Target, an OmpR/PhoB-type domain-containing protein from Pseudomonas: MDTALSTRPEHWVFDFTARELRTTHICIHLTSTESLLIKTLMHSHSRICSKQQLILGIDKDIHRYSGLEMCLSRLQLKFKDAFGERLFRSVRNCGYCLVQDLQTPLPNGKALGRLHRHQGAGSSPVSQV

Starting binder, a 65-residue minibinder: QDEEEAEENIEFYKRMKENPEEFRSEEFLIDEGFTLEEAMAKYEKIYKESIKRIKEFRAKRAAQQ

The two are predicted to dock like this:
């Protein structure tokens, strides 16, 4: 009858230039602050950013900006509405981290050409420097 | 963009105010240690600032015509 293949999206693409988070079928729009927030978290070596690191990463003044928690809550809701999943976790006394694997898009003009070159006509194993 | 951010803050706060039970068990608020009432009080300040920024932007645009 129906063979609903239960394939969860295993990855999200974060496109900073387009200000989008997307899978093959669903795309959500991000404000510029939301895009900077995700970018800052993705670039963290420890995967945890303090509140101050996030405020600086979104180009706001740590002494005047009070909107971080609301922005996180709003973005979390946006993500949950679209994908049914959690995006952030609060790490007590440390900051925030992403709990999903986000990928960046491949550079434009490379994606298809590289994938199709793997369909060689047969016996050309490639082992090059 | 400040205007887009303000608009989204306004709509988010309205949703919380109109559907408070949706947010009472929200995992992010629990992680933060906020009650819903504490979160709404904190977010109301930003909501009011967002309203003010939208009005200021409209007034500035009208004055430049």
């Amino acid at each position: 009858m129906d063979t609903a293949l239960s394939t969860r999206p295993e990855h999200w693409v974060f496109d900073f230039t387009a200000r989008e988070l997307r899978t093959t079928h669903i795309c959500i729009h991000l404000t510029s602050t939301e895009s900077l927030l995700i970018k800052t978290l993705m670039h963290s070596h420890s995967r945890i950013c303090s509140k101050q690191q996030l405020i600086l990463g979104i180009d706001k003044d740590i002494h005047r900006y009070s909107g971080l928690e609301m922005c996180l809550s709003r973005l979390q809701l946006k993500f949950k509405d679209a994908f049914g999943e959690r995006l952030f976790r609060s790490v007590r006394n440390c900051g925030y981290c992403l709990v999903q694997d986000l990928q960046t898009p491949l550079p434009n003009g490379k994606a298809l050409g590289r994938l199709h070159r793997h369909q060689g006509a047969g016996s050309s194993p490639v082992s090059q420097v | 963009q400040d205007e887009e951010e303000a608009e989204e803050n306004i709509e988010f706060y309205k949703r919380m105010k109109e559907n408070p039970e949706e947010f009472r068990s929200e995992e992010f608020l629990i992680d933060e240690g906020f009650t819903l009432e504490e979160a709404m009080a904190k977010y109301e300040k930003i909501y009011k600032e967002s309203i003010k920024r939208i009005k200021e932007f409209r007034a500035k645009r009208a004055a430049q015509q």

The site was mostly helical. The target's M70, L72 and L77 offered nonpolar surface, R74, K78 and R86 positive charge, and E69 and D81 negative charge, with strand residues such as S90 and Y96 alongside. The binder laid its first helix across the target's T31, M70, R74 and L77, its third against R86, S90 and Y96, and its fourth against E69 and M70. All structures and binding outcomes here are computed predictions, with no affinity measurements behind them. Each candidate was made by changing the incumbent, the best binder so far, and was compared with it.

When E5A/F23Y/E27L/D31W was introduced, the predicted complex was far weaker. The binder's E5 had hydrogen-bonded to the target's T31 and formed a salt bridge with R74, which alanine only grazed. Replacing E27 and D31 removed their salt bridges to the target's R86, while Y23 still rested on L77. Lost charge pairing was the likely cost, though no single change could be blamed.

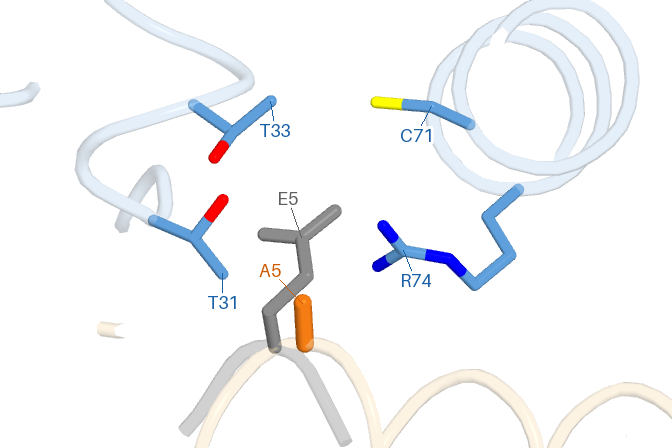
E5A beside target T31, T33, C71 and R74, with the old side chain gray, the new one orange and target residues blue. Only one of the repeated predictions is pictured each time, with dashes for its possible hydrogen bonds; some don't hold up in repeat predictions, and the text doesn't count them.

In silico, the E8K variant's affinity was on par with the incumbent's. Lysine still lay against the target's T31 and R74. It gave up the salt bridges to R74 and K78 but also ended a like-charge approach to the target's E34, perhaps in compensation.

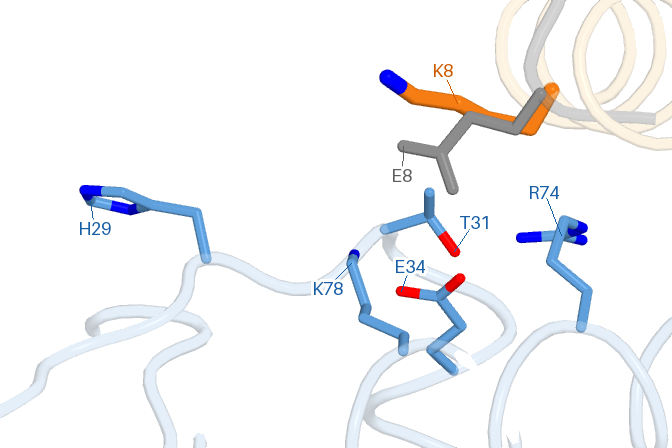
E8K with target H29, T31, E34, R74 and K78.

According to the structural model, Y13L decreased binding. Leucine packed against the target's M70, which tyrosine had only brushed, so the contacts did not explain the decline.

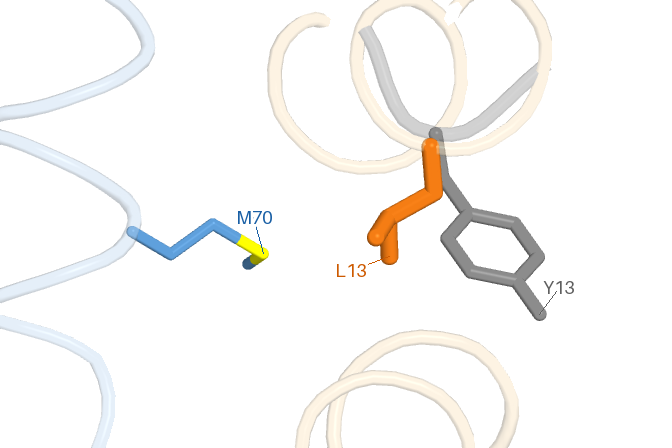
Y13L next to target M70.

With F23I, the modelled complex was about as tight as before. Isoleucine took over the ring's contact with the target's L77, suggesting that this nonpolar spot did not require an aromatic partner.

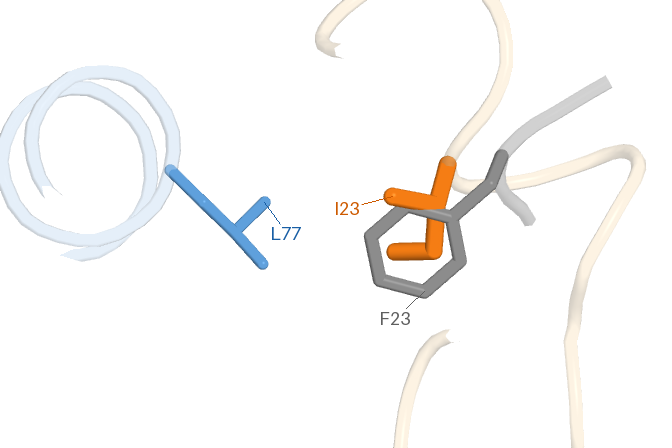
F23I next to target L77.

The E5R variant's computed affinity declined sharply, and the binder could no longer be placed with confidence. Glutamate here had engaged the target's T31, T33 and R74. Arginine would bring a long, positive side chain up to R74, presumably turning attraction into repulsion.

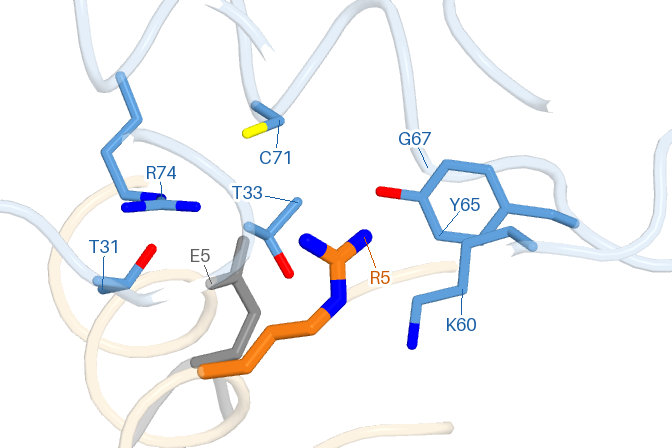
The E5R variant laid onto the earlier design's pose, with target residues including T31, T33 and R74.

In the model, F12Y left binding essentially unaffected. The ring stayed against the target's M70, S73, R74 and L77, and the new hydroxyl hydrogen-bonded to S73. That bond may only have repaid the cost of taking the hydroxyl out of water.

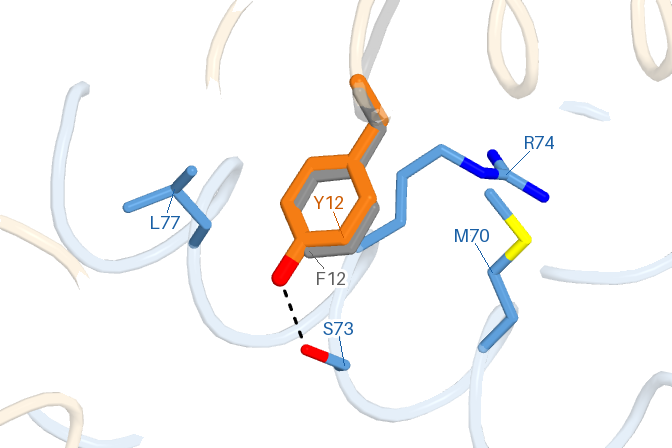
F12Y among target M70, S73, R74 and L77.

When D2R/E27R/F28E/L29F was introduced, the predicted complex was of similar strength. The binder lost salt bridges from D2 to the target's K60 and from E27 to R86, along with F28's packing on L72, S73 and Y96. However, its new F29 lay against the target's R86 and made backbone hydrogen bonds with S90, while its E26 picked up R86 and its I30 reached E69 and L72. This rearrangement apparently balanced the losses.

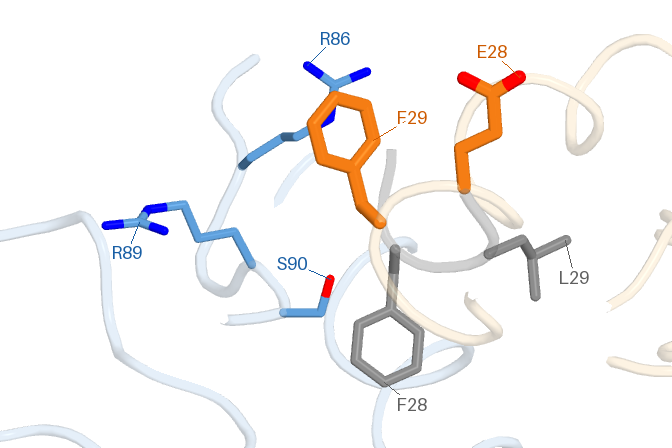
L29F and F28E near target R86, R89 and S90, with the old binder laid onto the new pose.

In silico, Y43K matched the incumbent's affinity. Lysine kept the contact with the target's M70 but lost tyrosine's packing on E69 and S73 and its hydrogen bond to S73. The tyrosine seemed dispensable, although new contacts from the binder's F28 and E32 may have helped.

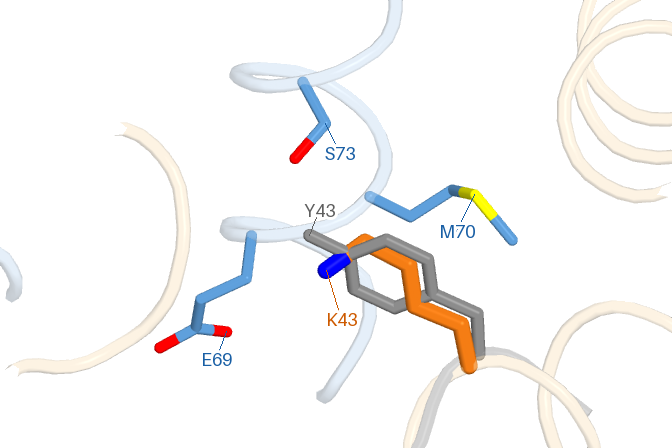
Y43K with target E69, M70 and S73.

According to the model, F28L increased binding, and this candidate became the incumbent. Phenylalanine had rested on the target's L72, S73 and Y96. Leucine kept L72 and Y96, left S73, and reached Q76, F88 and R89. The smaller, branched side chain probably seated better between the target's helix and strands.

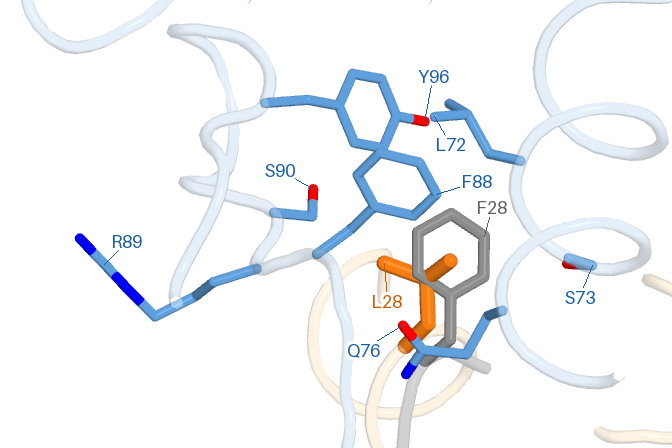
F28L among target L72, S73, Q76, F88, R89, S90 and Y96.

With Y13F, the predicted complex was no tighter or weaker. Phenylalanine, like tyrosine, only skimmed the target's M70. Given the earlier leucine result, the ring seemed to matter more than the hydroxyl, possibly for the binder's own packing.

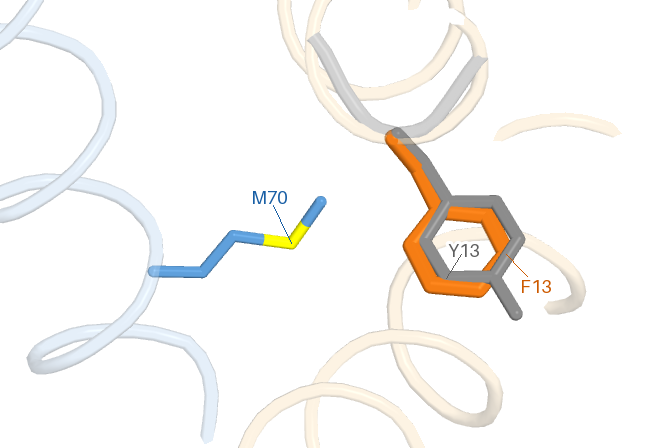
Y13F next to target M70.

The E4L/F12I/E26K/L28F variant's computed affinity fell far below the incumbent's, and no reliable docking emerged. The changes removed E4's hydrogen bond to the target's H29, shrank the ring at binder position 12, and undid the favorable leucine at 28. They also put lysine where E26 had bonded to the target's Q76 and K80. Any of these could have contributed.

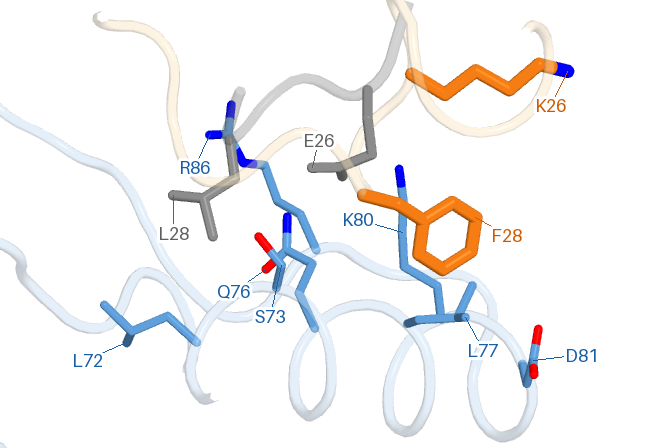
L28F and E26K in the variant laid onto the earlier design's pose, with target residues including L72, Q76, K80 and R86.

In the structural model, Q1Y/E22I/K42D/Y43H greatly decreased binding. The binder's K42 had formed a salt bridge with the target's E69, whereas aspartate set one acid against another. H43 stayed on the target's E69 and M70 but lost S73, and neither Y1 nor I22 made a firm contact. Salt bridges to the target's K80 and R86 also disappeared. The charge reversal was a plausible cause, but it was not tested alone.

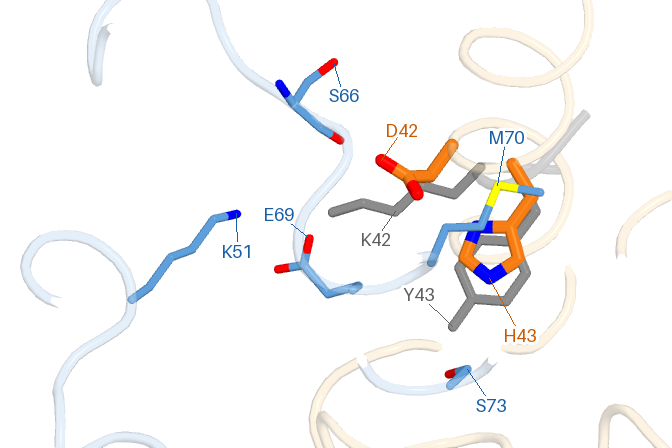
Y43H and K42D with target K51, S66, E69, M70 and S73.

When E5D/D31E/E32M/Y43F was introduced, the predicted complex was tighter, and all four changes were carried forward. The shorter D5 kept the bonds to the target's T31 and R74 and added a hydrogen bond to T33. E31 preserved the links to the target's R86 and S90. M32 traded a hydrogen bond to Y96 for packing across the target's E69, L72 and Y96, and F43 kept tyrosine's packing without its hydrogen bonds. Retaining the charge pairs while adding nonpolar contact probably helped, though the credit belonged to the set.

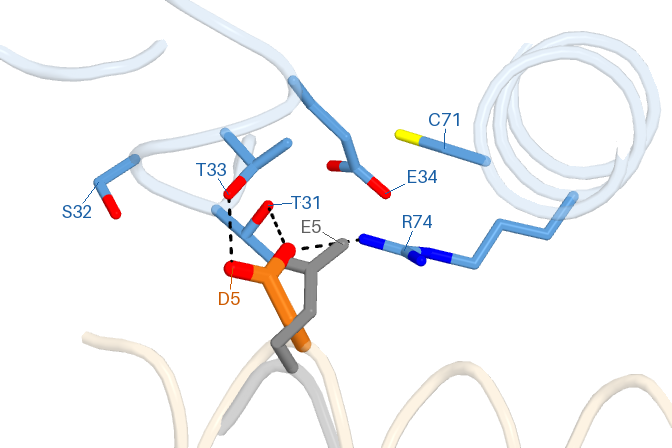
E5D with target T31, S32, T33, E34, C71 and R74.

In silico, the E4F variant's affinity was level with the new incumbent's. Phenylalanine lost the salt bridge to the target's R19 and the hydrogen bond to H29, and scarcely reached T31. These polar contacts near the binder's N-terminus apparently contributed little.

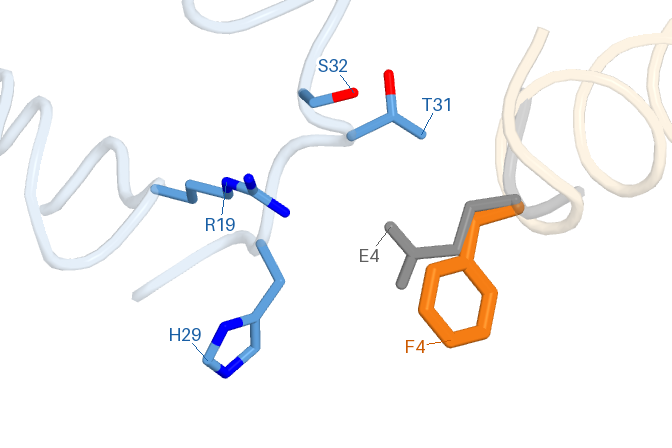
E4F with target R19, H29, T31 and S32.

According to the model, N9M made no real difference to binding. Asparagine had touched the target's M70 and hydrogen-bonded to R74, whereas methionine packed along M70, C71 and R74. The extra packing may have been offset by losing that bond and the one from the binder's D5 to the target's T33.

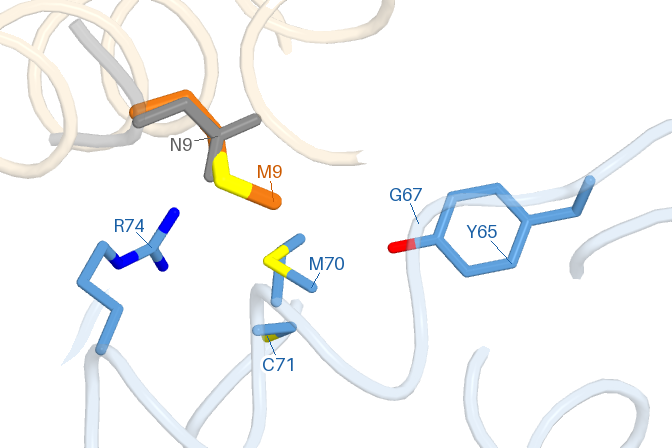
N9M with target Y65, G67, M70, C71 and R74.

With E8D, the modelled complex was much the same in strength. The shorter acid kept the salt bridge to the target's K78, lost the one to R74 and no longer touched T31. Since lysine had also been tolerated, charge at this position seemed of minor importance.

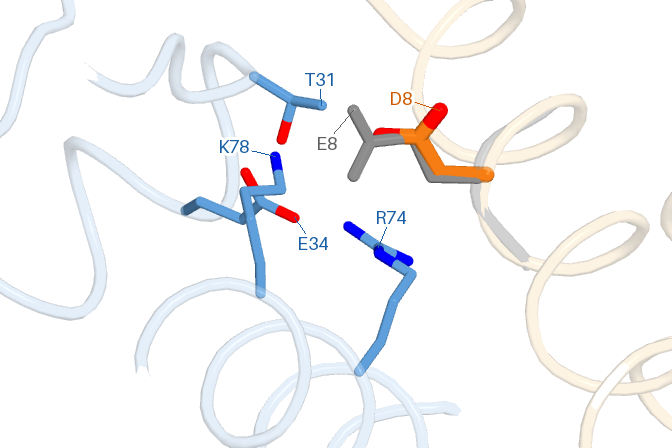
E8D with target T31, E34, R74 and K78.

The E4D/F23V/E31L/M32W variant's predicted affinity declined relative to the incumbent's. D4 no longer bonded to the target's R19 or H29, and V23 fell short of L77. L31 gave up the target's R86 and S90 for the patch around L72 and F88, which the binder's L28 no longer touched. W32 hydrogen-bonded to the target's S73 but lost methionine's contacts with L72 and Y96. The new leucine may simply have displaced the old one at the price of a salt bridge, though the changes could not be separated.

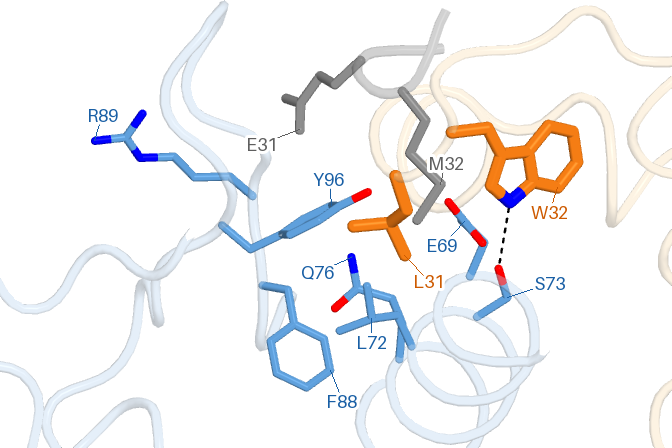
M32W and E31L with target E69, L72, S73, Q76, F88, R89 and Y96.

The best design overall carried E5D/F28L/D31E/E32M/Y43F. It was predicted to bind far better than the starting binder, and its interface was modelled with confidence.

Final binder: QDEEDAEENIEFYKRMKENPEEFRSEELLIEMGFTLEEAMAKFEKIYKESIKRIKEFRAKRAAQQ

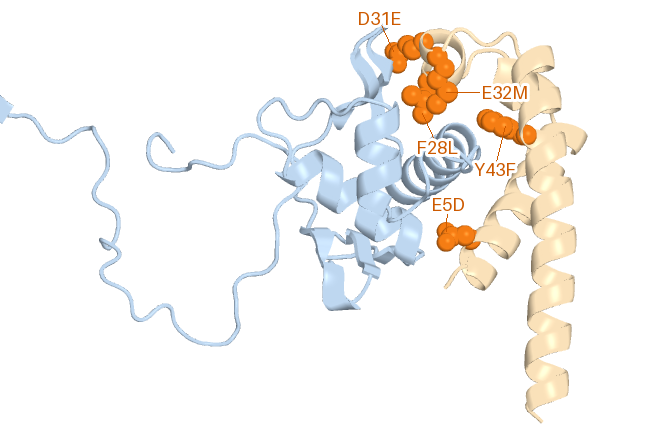
The final complex, with the target pale blue, the binder pale orange and the side chains that differ from the start as orange spheres.

For this target, the predictions favored nonpolar packing flanked by matched charges. The clearest single-change evidence was for leucine at binder position 28, against the target's L72, Q76 and F88, and for an acid rather than arginine at position 5, facing the target's T31, T33 and R74. Binder position 12 accepted either phenylalanine or tyrosine across the target's M70, S73, R74 and L77, and position 23 took phenylalanine or isoleucine against L77. Less direct evidence, from combined changes, supported an acid at 31 for the target's R86, methionine at 32 for L72 and Y96, lysine at 42 for E69, and phenylalanine at 43 over M70 and S73. Binder positions 4, 8 and 9 tolerated quite different side chains.

The predictions argued against a positive charge at binder position 5 and against replacing the ring at 13 with leucine. More tentatively, they disfavored an acid at 42, lysine at 26 beside the target's K80, and large nonpolar residues at 31.